Side-chain preferences of an antibody Fv modelled against a Gordonia DUF3263 protein

The starting design is an antibody Fv that sits over a helix end and the adjoining loop of a DUF3263 domain-containing protein from Gordonia, with its heavy chain reaching across to a second helix.

Target sequence: MTNALHDTRNDVAREMARYLEQWAPFGGGDDEIFTTFGVSPSVFYSRLVHSLRVDPSLVVAHDVDKLIAYCVRKAGIAADAHAR

Starting design: VH: QVQLTESGPGLVAPSQSLSITCTVSGFSLTDYAVHWVRQPPGKGLEWLVVILIFEEEYYNSALKSRLSISKDNSKSQVFLKMNSLQTDDTAMYYCARGKPFDYWGQGTTLTVSS VL: DIELTQSPATLSVTPGDSVSLSCRASQSVSKYLHWYQQKSHESPRLLIKYASERASGIPSRFSGSGSGTDFTLSINSVETEDFGMYFCQQTNNFPFTFGGGTKLEIK

Predicted structure:
């Protein structure tokens, strides 16, 4: 049970990271996030910041530090836009 | 408001070089890729090149030897350079962002003529 | 390069008609097929993304379907503002090629 829960959590984080690597270089992937993962863009990017800091190997094709910086900005930009 | 605006010389002689600029507003070049696309008069669309937010560049291989792209994030500008212009390079030149291309500029006409 | 073949080249219709435009890819592009409208003297406008998703602000009379190699844009009850050129584009592989277009014109 415990190993299966860890595997499921890694699978979700890996899918989120794959989605990020597919769209982040081009921008504009926010529209599909809710349909794909059932969360808002700000939640998506906040969870990815955490996941990528814990396990940088979730990304393979890009500089993980650049992707973390991108996710930090997207999580803050989305929250700031709604607050104002 | 998201806007892209192309500017260029309009008329250029054959064999010369072209530089055209895409100036963007309403978004940052650190958040969206920008592409160049051209359309000869009365014809279809031809994708030329993209510069990604992490500054990787991908070129249409048919034109790669004559094209270069660059950008200045702080000026919100993307630049296309094309060498060895010929009359069949006459077209409307557009910049567009993202994947798919959700915003396009209005285009700038390039005429290559003696 | 992935070739996109659009058919027919021209559709002549009366406002109120419903039409379907075809785009066929030379190899699978999965769902990474998009549709654009271009009116005379205007830049292209995104209509449908990822084969079937309407872009923001696009009327519900526009719909898209298909995956892999065969794609369709449908317009239910064509309006006078819909006349113009329609292009498909794939973004599965570089270069991001466009189809040759379908002209929708008034009969």

All structures and effects on binding described here are computational predictions, not measurements. Numbering is sequential along each chain and follows no antibody scheme. Antibody residues are marked heavy or light, and unmarked residues belong to the target.

The ring of target F26 lies among heavy A33, H35 and K99 and light F94 and F96. Heavy A33 and heavy I53 form main-chain hydrogen bonds with F26 and P25, respectively, while heavy Y32 covers G27 and G28 and light Y50 rests against W23. On the second helix, heavy D31 forms a salt bridge with R73, and heavy F54 meets K66 and L67. Each mutant is made from and compared with the template, the best design so far.

With heavy T30V + light F94I, the ranking is essentially unchanged. In CDR-H1, valine keeps the backbone hydrogen bond to R73 and adds packing against it, whereas in CDR-L3 isoleucine loses the phenylalanine's contact with F26. Heavy F54 also leaves P25. Gains and losses may cancel, and the starting design remains the template.

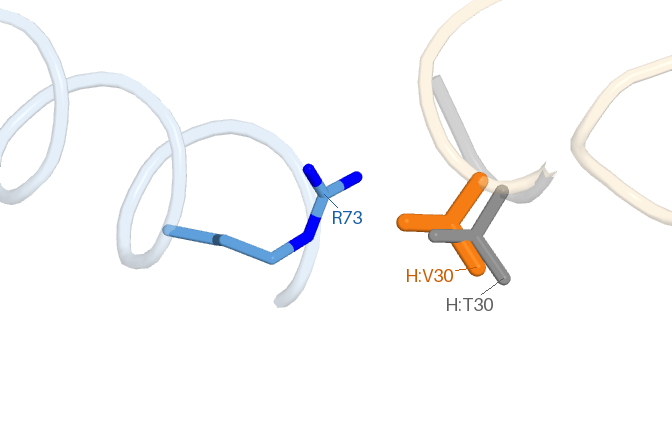
Heavy T30V beside R73, with the old side chain in gray, the new one in orange and the target in blue. Dashes in these pictures mark polar contacts in a single prediction; the description keeps to bonds found in a majority of the models.

The mutant heavy D31E + heavy F54V ranks lower. It cannot be placed reliably on the target, so its contacts are unknown. Lengthening the acid that pairs with R73 could upset the salt bridge, and shrinking the CDR-H2 ring could uncover P25, K66 and L67.

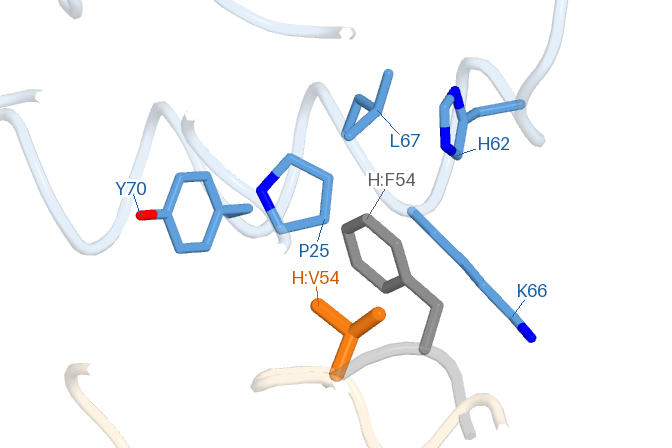
Heavy F54V with target P25, H62, K66, L67 and Y70.

Heavy T30Y + heavy I53T ranks higher and becomes the template. Tyrosine retains the backbone bond to R73 and also lies against that residue. In CDR-H2, threonine gives up isoleucine's packing with A24 and Y70 but adds hydrogen bonds to the backbone of A24 and P25. Carbonyls at a helix end often lack partners, so a hydroxyl plausibly suits this spot, although either mutation may contribute. The bond from light Y32 to Q22 is lost.

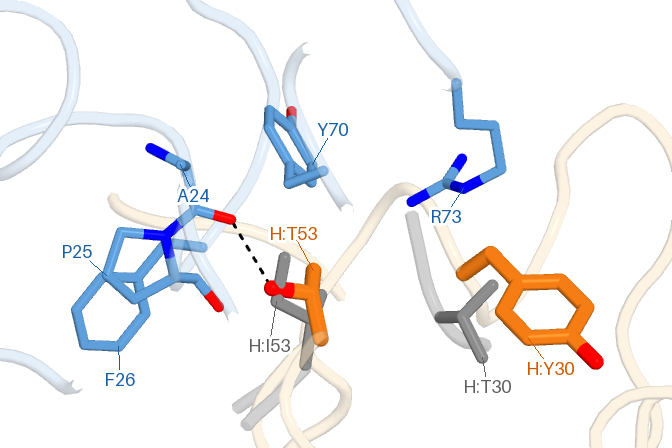
Heavy I53T and heavy T30Y with target A24, P25, F26, Y70 and R73.

The modelled interface deteriorates with heavy D31L + heavy T53I. Leucine trades the R73 salt bridge for nonpolar contact with Y70, R73, K74 and I77. Isoleucine touches F26 and Y70 but lacks threonine's hydroxyl bonds, and heavy Y30 loses its backbone bond to R73. Extra packing appears to be poor compensation for these polar interactions.

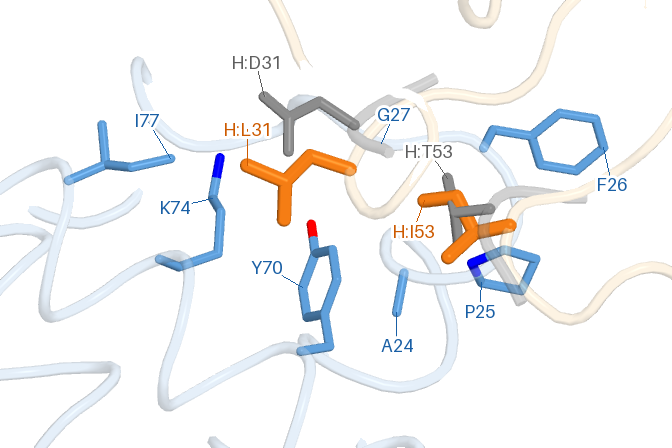
Heavy T53I and heavy D31L among target A24, P25, F26, Y70, K74 and I77.

Heavy F54L + heavy K99L ranks about level with the template and is not kept. At heavy position 54, leucine retains H62 and L67, releases A24, P25 and K66, and gains Y70. In CDR-H3, leucine lies against F26 as lysine did, suggesting that this contact relies on the hydrocarbon part of the side chain.

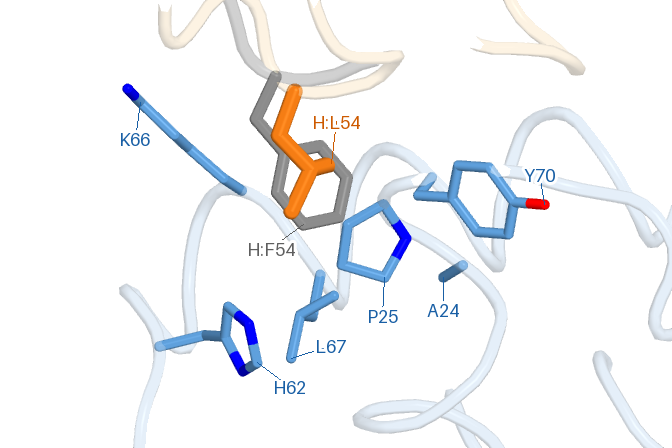
Heavy F54L with target A24, P25, H62, K66, L67 and Y70.

For heavy L52S + heavy K99R, the ranking again holds steady, and the template stays. Serine in CDR-H2 keeps leucine's contact with P25 but no longer reaches F26. Arginine preserves the lysine's packing against F26 and donates a hydrogen bond to the Q22 backbone, which may offset that loss.

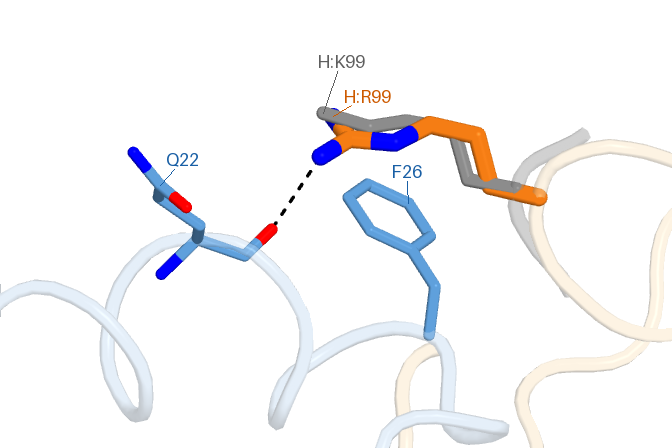
Heavy K99R beside target Q22 and F26.

Heavy D31P + light F94H ranks far lower. Proline touches Y70 and makes a main-chain bond with G27 but cannot form the R73 salt bridge, while histidine fails to keep the phenylalanine's hold on F26. Heavy Y30 loses its bond to R73, heavy Y32 leaves G28 and heavy H35 leaves F26. New links from heavy S28 to R73 and from light K49 to the target's own D31 do not make up for what looks like a broad disturbance of CDR-H1.

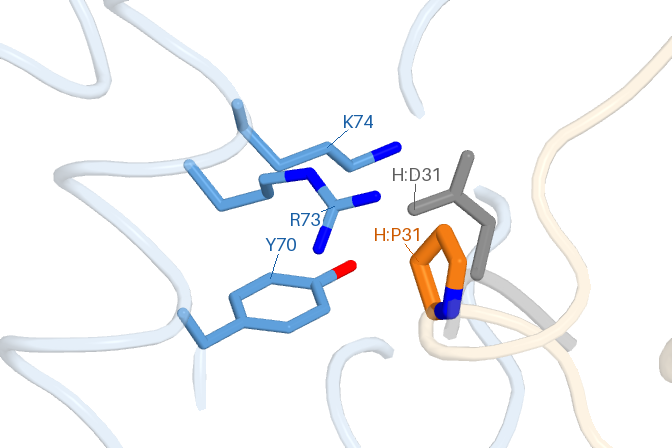
Heavy D31P with target Y70, R73 and K74.

With heavy G98Y + light Y50W, the modelled interface deteriorates sharply, and no dependable arrangement of the complex emerges. In the template, the CDR-H3 glycine only grazes F26, and the CDR-L2 tyrosine rests on W23. Both replacements add bulk, so crowding is a plausible cause.

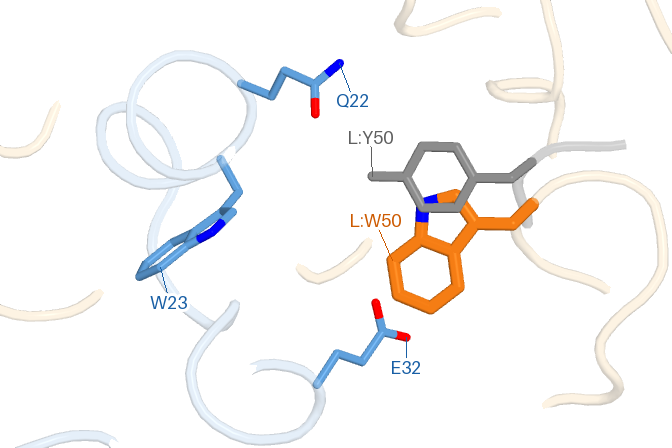
Light Y50W near target Q22, W23 and E32.

Heavy T53I + light F94Y ranks lower. Tyrosine preserves the aromatic contact with F26. Isoleucine keeps the main-chain bond to P25 and reaches Y70, but the hydroxyl bonds to A24 and P25 disappear, as does the packing of heavy Y30 against R73. The missing hydroxyl seems the likelier cause, though it is not tested alone.

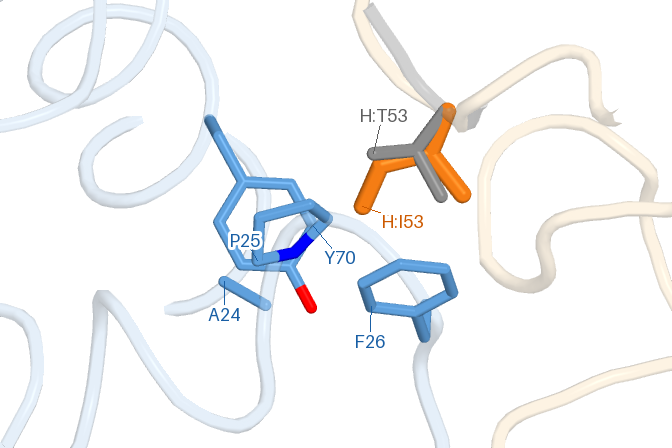
Heavy T53I with target A24, P25, F26 and Y70.

The modelled interface improves with heavy V50I + heavy L52D, and both mutations pass into the template. Valine scarcely reached F26, whereas the longer isoleucine sits against it. Aspartate keeps only the P25 contact of the leucine it replaces. Nearby, heavy E56 gains a salt bridge with K66, and heavy H35 loses touch with F26. The benefit may come from the reshaped pocket, the new charge pair or both.

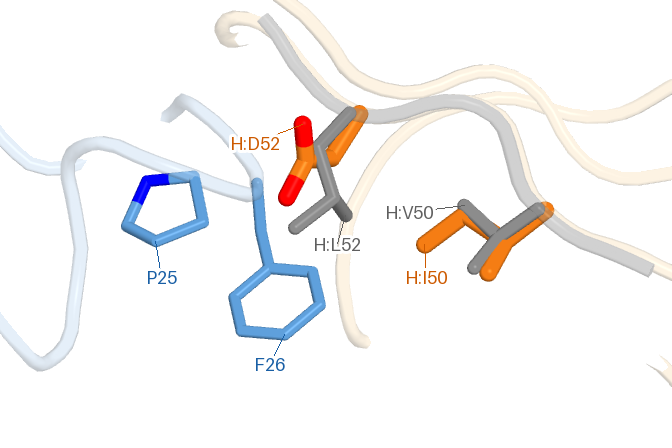
Heavy L52D and heavy V50I beside target P25 and F26.

Heavy G98Y + light Y50F ranks far lower and has no trustworthy placement on the target. This time the light-chain ring that met W23 merely loses a hydroxyl. Suspicion therefore falls on the mutation shared with the earlier pair, since a tyrosine may not fit where heavy G98 skirts F26.

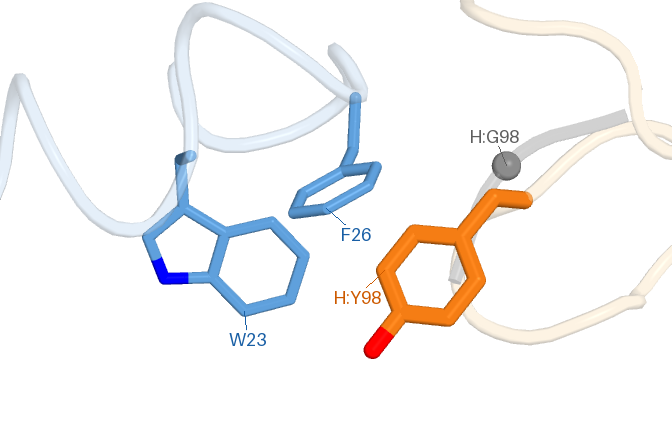
Heavy G98Y near target W23 and F26.

The combination heavy F54M + heavy G98A ranks lower. Methionine retains P25, H62, K66 and L67 but loses the ring's contacts with A24 and Y70. Alanine, like glycine, makes only marginal contact with F26. Reduced packing could be responsible, or the CDR-H3 backbone may need glycine's flexibility.

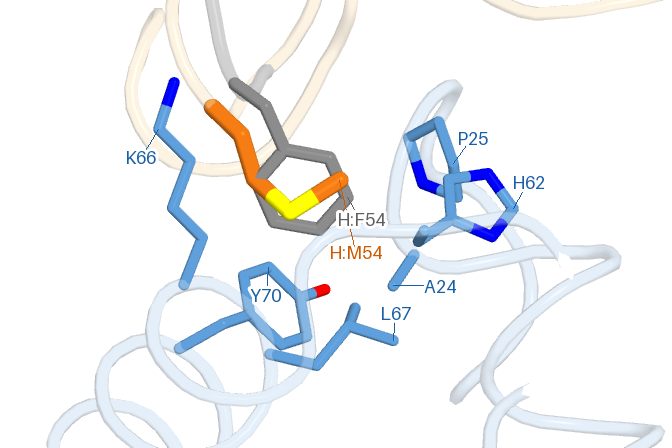
Heavy F54M among target A24, P25, H62, K66, L67 and Y70.

With heavy I50F + heavy F54S, the design ranks far lower, and its position on the target is too uncertain to assign contacts. Phenylalanine may overfill the space where isoleucine met F26, while serine is probably too small and polar to replace a ring that spanned from P25 to L67 and Y70.

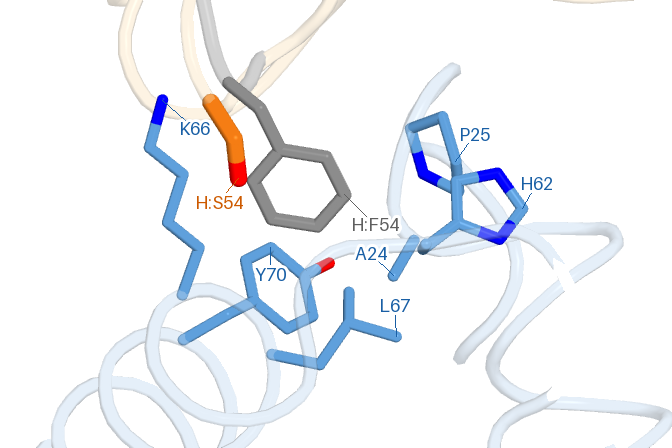
Heavy F54S with target A24, P25, H62, K66, L67 and Y70.

The mutant heavy Y30L + heavy F54L ranks higher and takes over as the template. Heavy L30 keeps both the backbone bond and the packing with R73. Heavy L54 releases A24 and P25, stays against H62, K66, L67 and Y70, and adds a backbone hydrogen bond to K66. Leucine may let the loop settle against this helix, but heavy F54L brought no gain when paired earlier with heavy K99L, so the partner mutation or the altered surroundings probably matter.

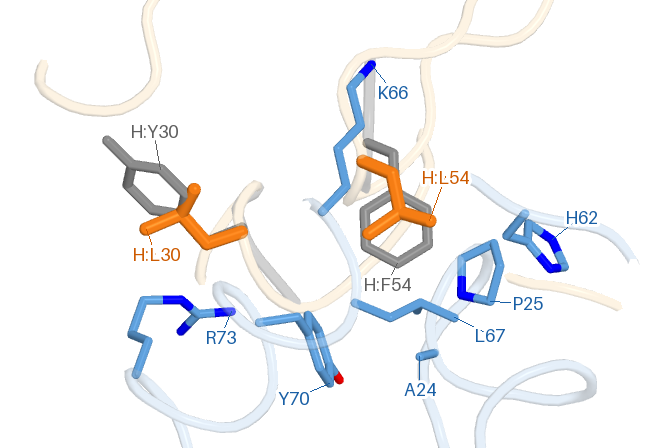
Heavy F54L and heavy Y30L with target P25, H62, K66, L67, Y70 and R73.

Heavy L30Y + heavy K99I makes the modelled interface deteriorate greatly. The contacts do not explain this, as those with R73 and F26 persist. Tyrosine served in earlier templates, and mutants with leucine or arginine at heavy position 99 held level, so isoleucine's branching close to the backbone is one possible cause.

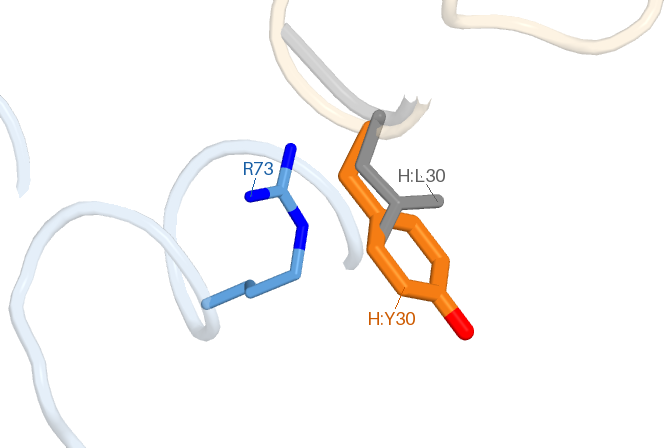
Heavy L30Y beside target R73.

Heavy L30R + heavy T53I ranks far lower. Arginine keeps the backbone bond to R73 but loses leucine's packing and brings a positive charge near the target's arginine. Isoleucine once more exchanges the hydroxyl bonds for contact with F26 and Y70. Both changes plausibly contribute.

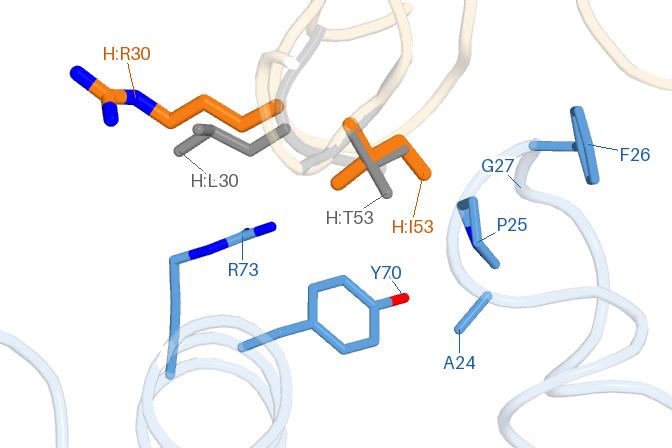
Heavy T53I and heavy L30R with target A24, P25, F26, G27, Y70 and R73.

For heavy L54R + heavy G98L, the modelled interface deteriorates severely, leaving no reliable picture of the contacts. Arginine introduces a positive charge where leucine lay against K66 and L67, and the replacement of glycine again adds bulk beside F26. Either could dislodge the antibody.

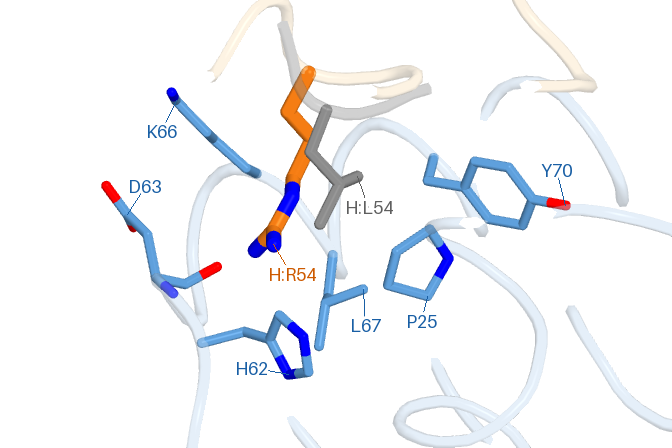
Heavy L54R, laid onto the earlier design's pose, with target P25, H62, D63, K66, L67 and Y70.

Heavy D31E + heavy L54R ranks far lower. The template's aspartate pairs with both R73 and K74, whereas glutamate forms neither salt bridge and only brushes the target, suggesting that reach matters as well as charge. Arginine touches P25 and K66 but loses H62, L67, Y70 and the backbone bond to K66. The salt bridge from heavy E56 to K66 also disappears.

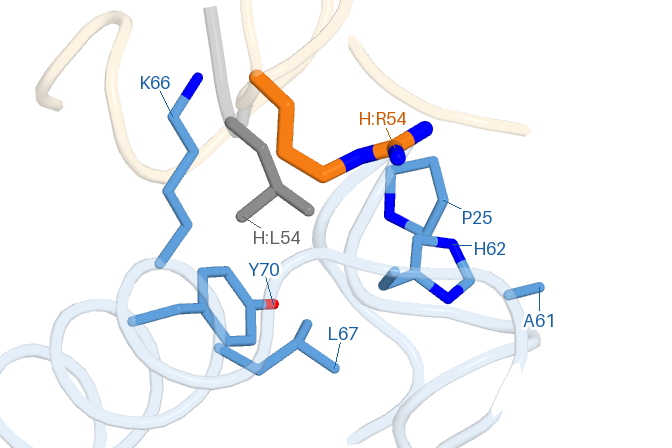
Heavy L54R among target P25, A61, H62, K66, L67 and Y70.

The best design overall is the template established by heavy Y30L + heavy F54L. It differs from the start by T30L + V50I + L52D + I53T + F54L, all in the heavy chain. It ranks far higher than the starting design, and its interface is predicted with confidence.

Final design: VH: QVQLTESGPGLVAPSQSLSITCTVSGFSLLDYAVHWVRQPPGKGLEWLVIIDTLEEEYYNSALKSRLSISKDNSKSQVFLKMNSLQTDDTAMYYCARGKPFDYWGQGTTLTVSS VL: DIELTQSPATLSVTPGDSVSLSCRASQSVSKYLHWYQQKSHESPRLLIKYASERASGIPSRFSGSGSGTDFTLSINSVETEDFGMYFCQQTNNFPFTFGGGTKLEIK

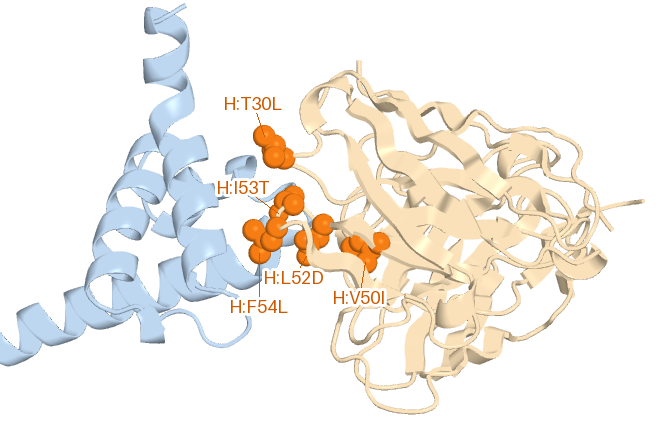
The whole final complex, with the target in pale blue, the antibody in pale orange and side chains that differ from the start as orange spheres.

Because the mutations come in pairs, preferences at single positions remain inferences. The predictions favor a binder that encloses F26, with isoleucine at heavy position 50, the long side chain of heavy K99 and aromatic rings at light positions 94 and 96, while light Y50 covers W23. They also favor hydrogen bonds to the target backbone from A24 to F26, supplied by the main chain of heavy A33 and by both the main chain and hydroxyl of heavy T53. Along the second helix, the preferred arrangement combines leucines at heavy positions 30 and 54 with acids facing the basic residues: heavy D31 for R73 and K74, and heavy E56 for K66. Heavy position 52 accepts a small polar or acidic residue.

The predictions argue against replacing heavy D31, even with glutamate, restoring isoleucine at heavy position 53, or adding a side chain at heavy G98. Arginine at heavy position 30 or 54, valine or serine at heavy position 54, phenylalanine at heavy position 50 and isoleucine at heavy position 99 likewise appear only in mutants that rank lower.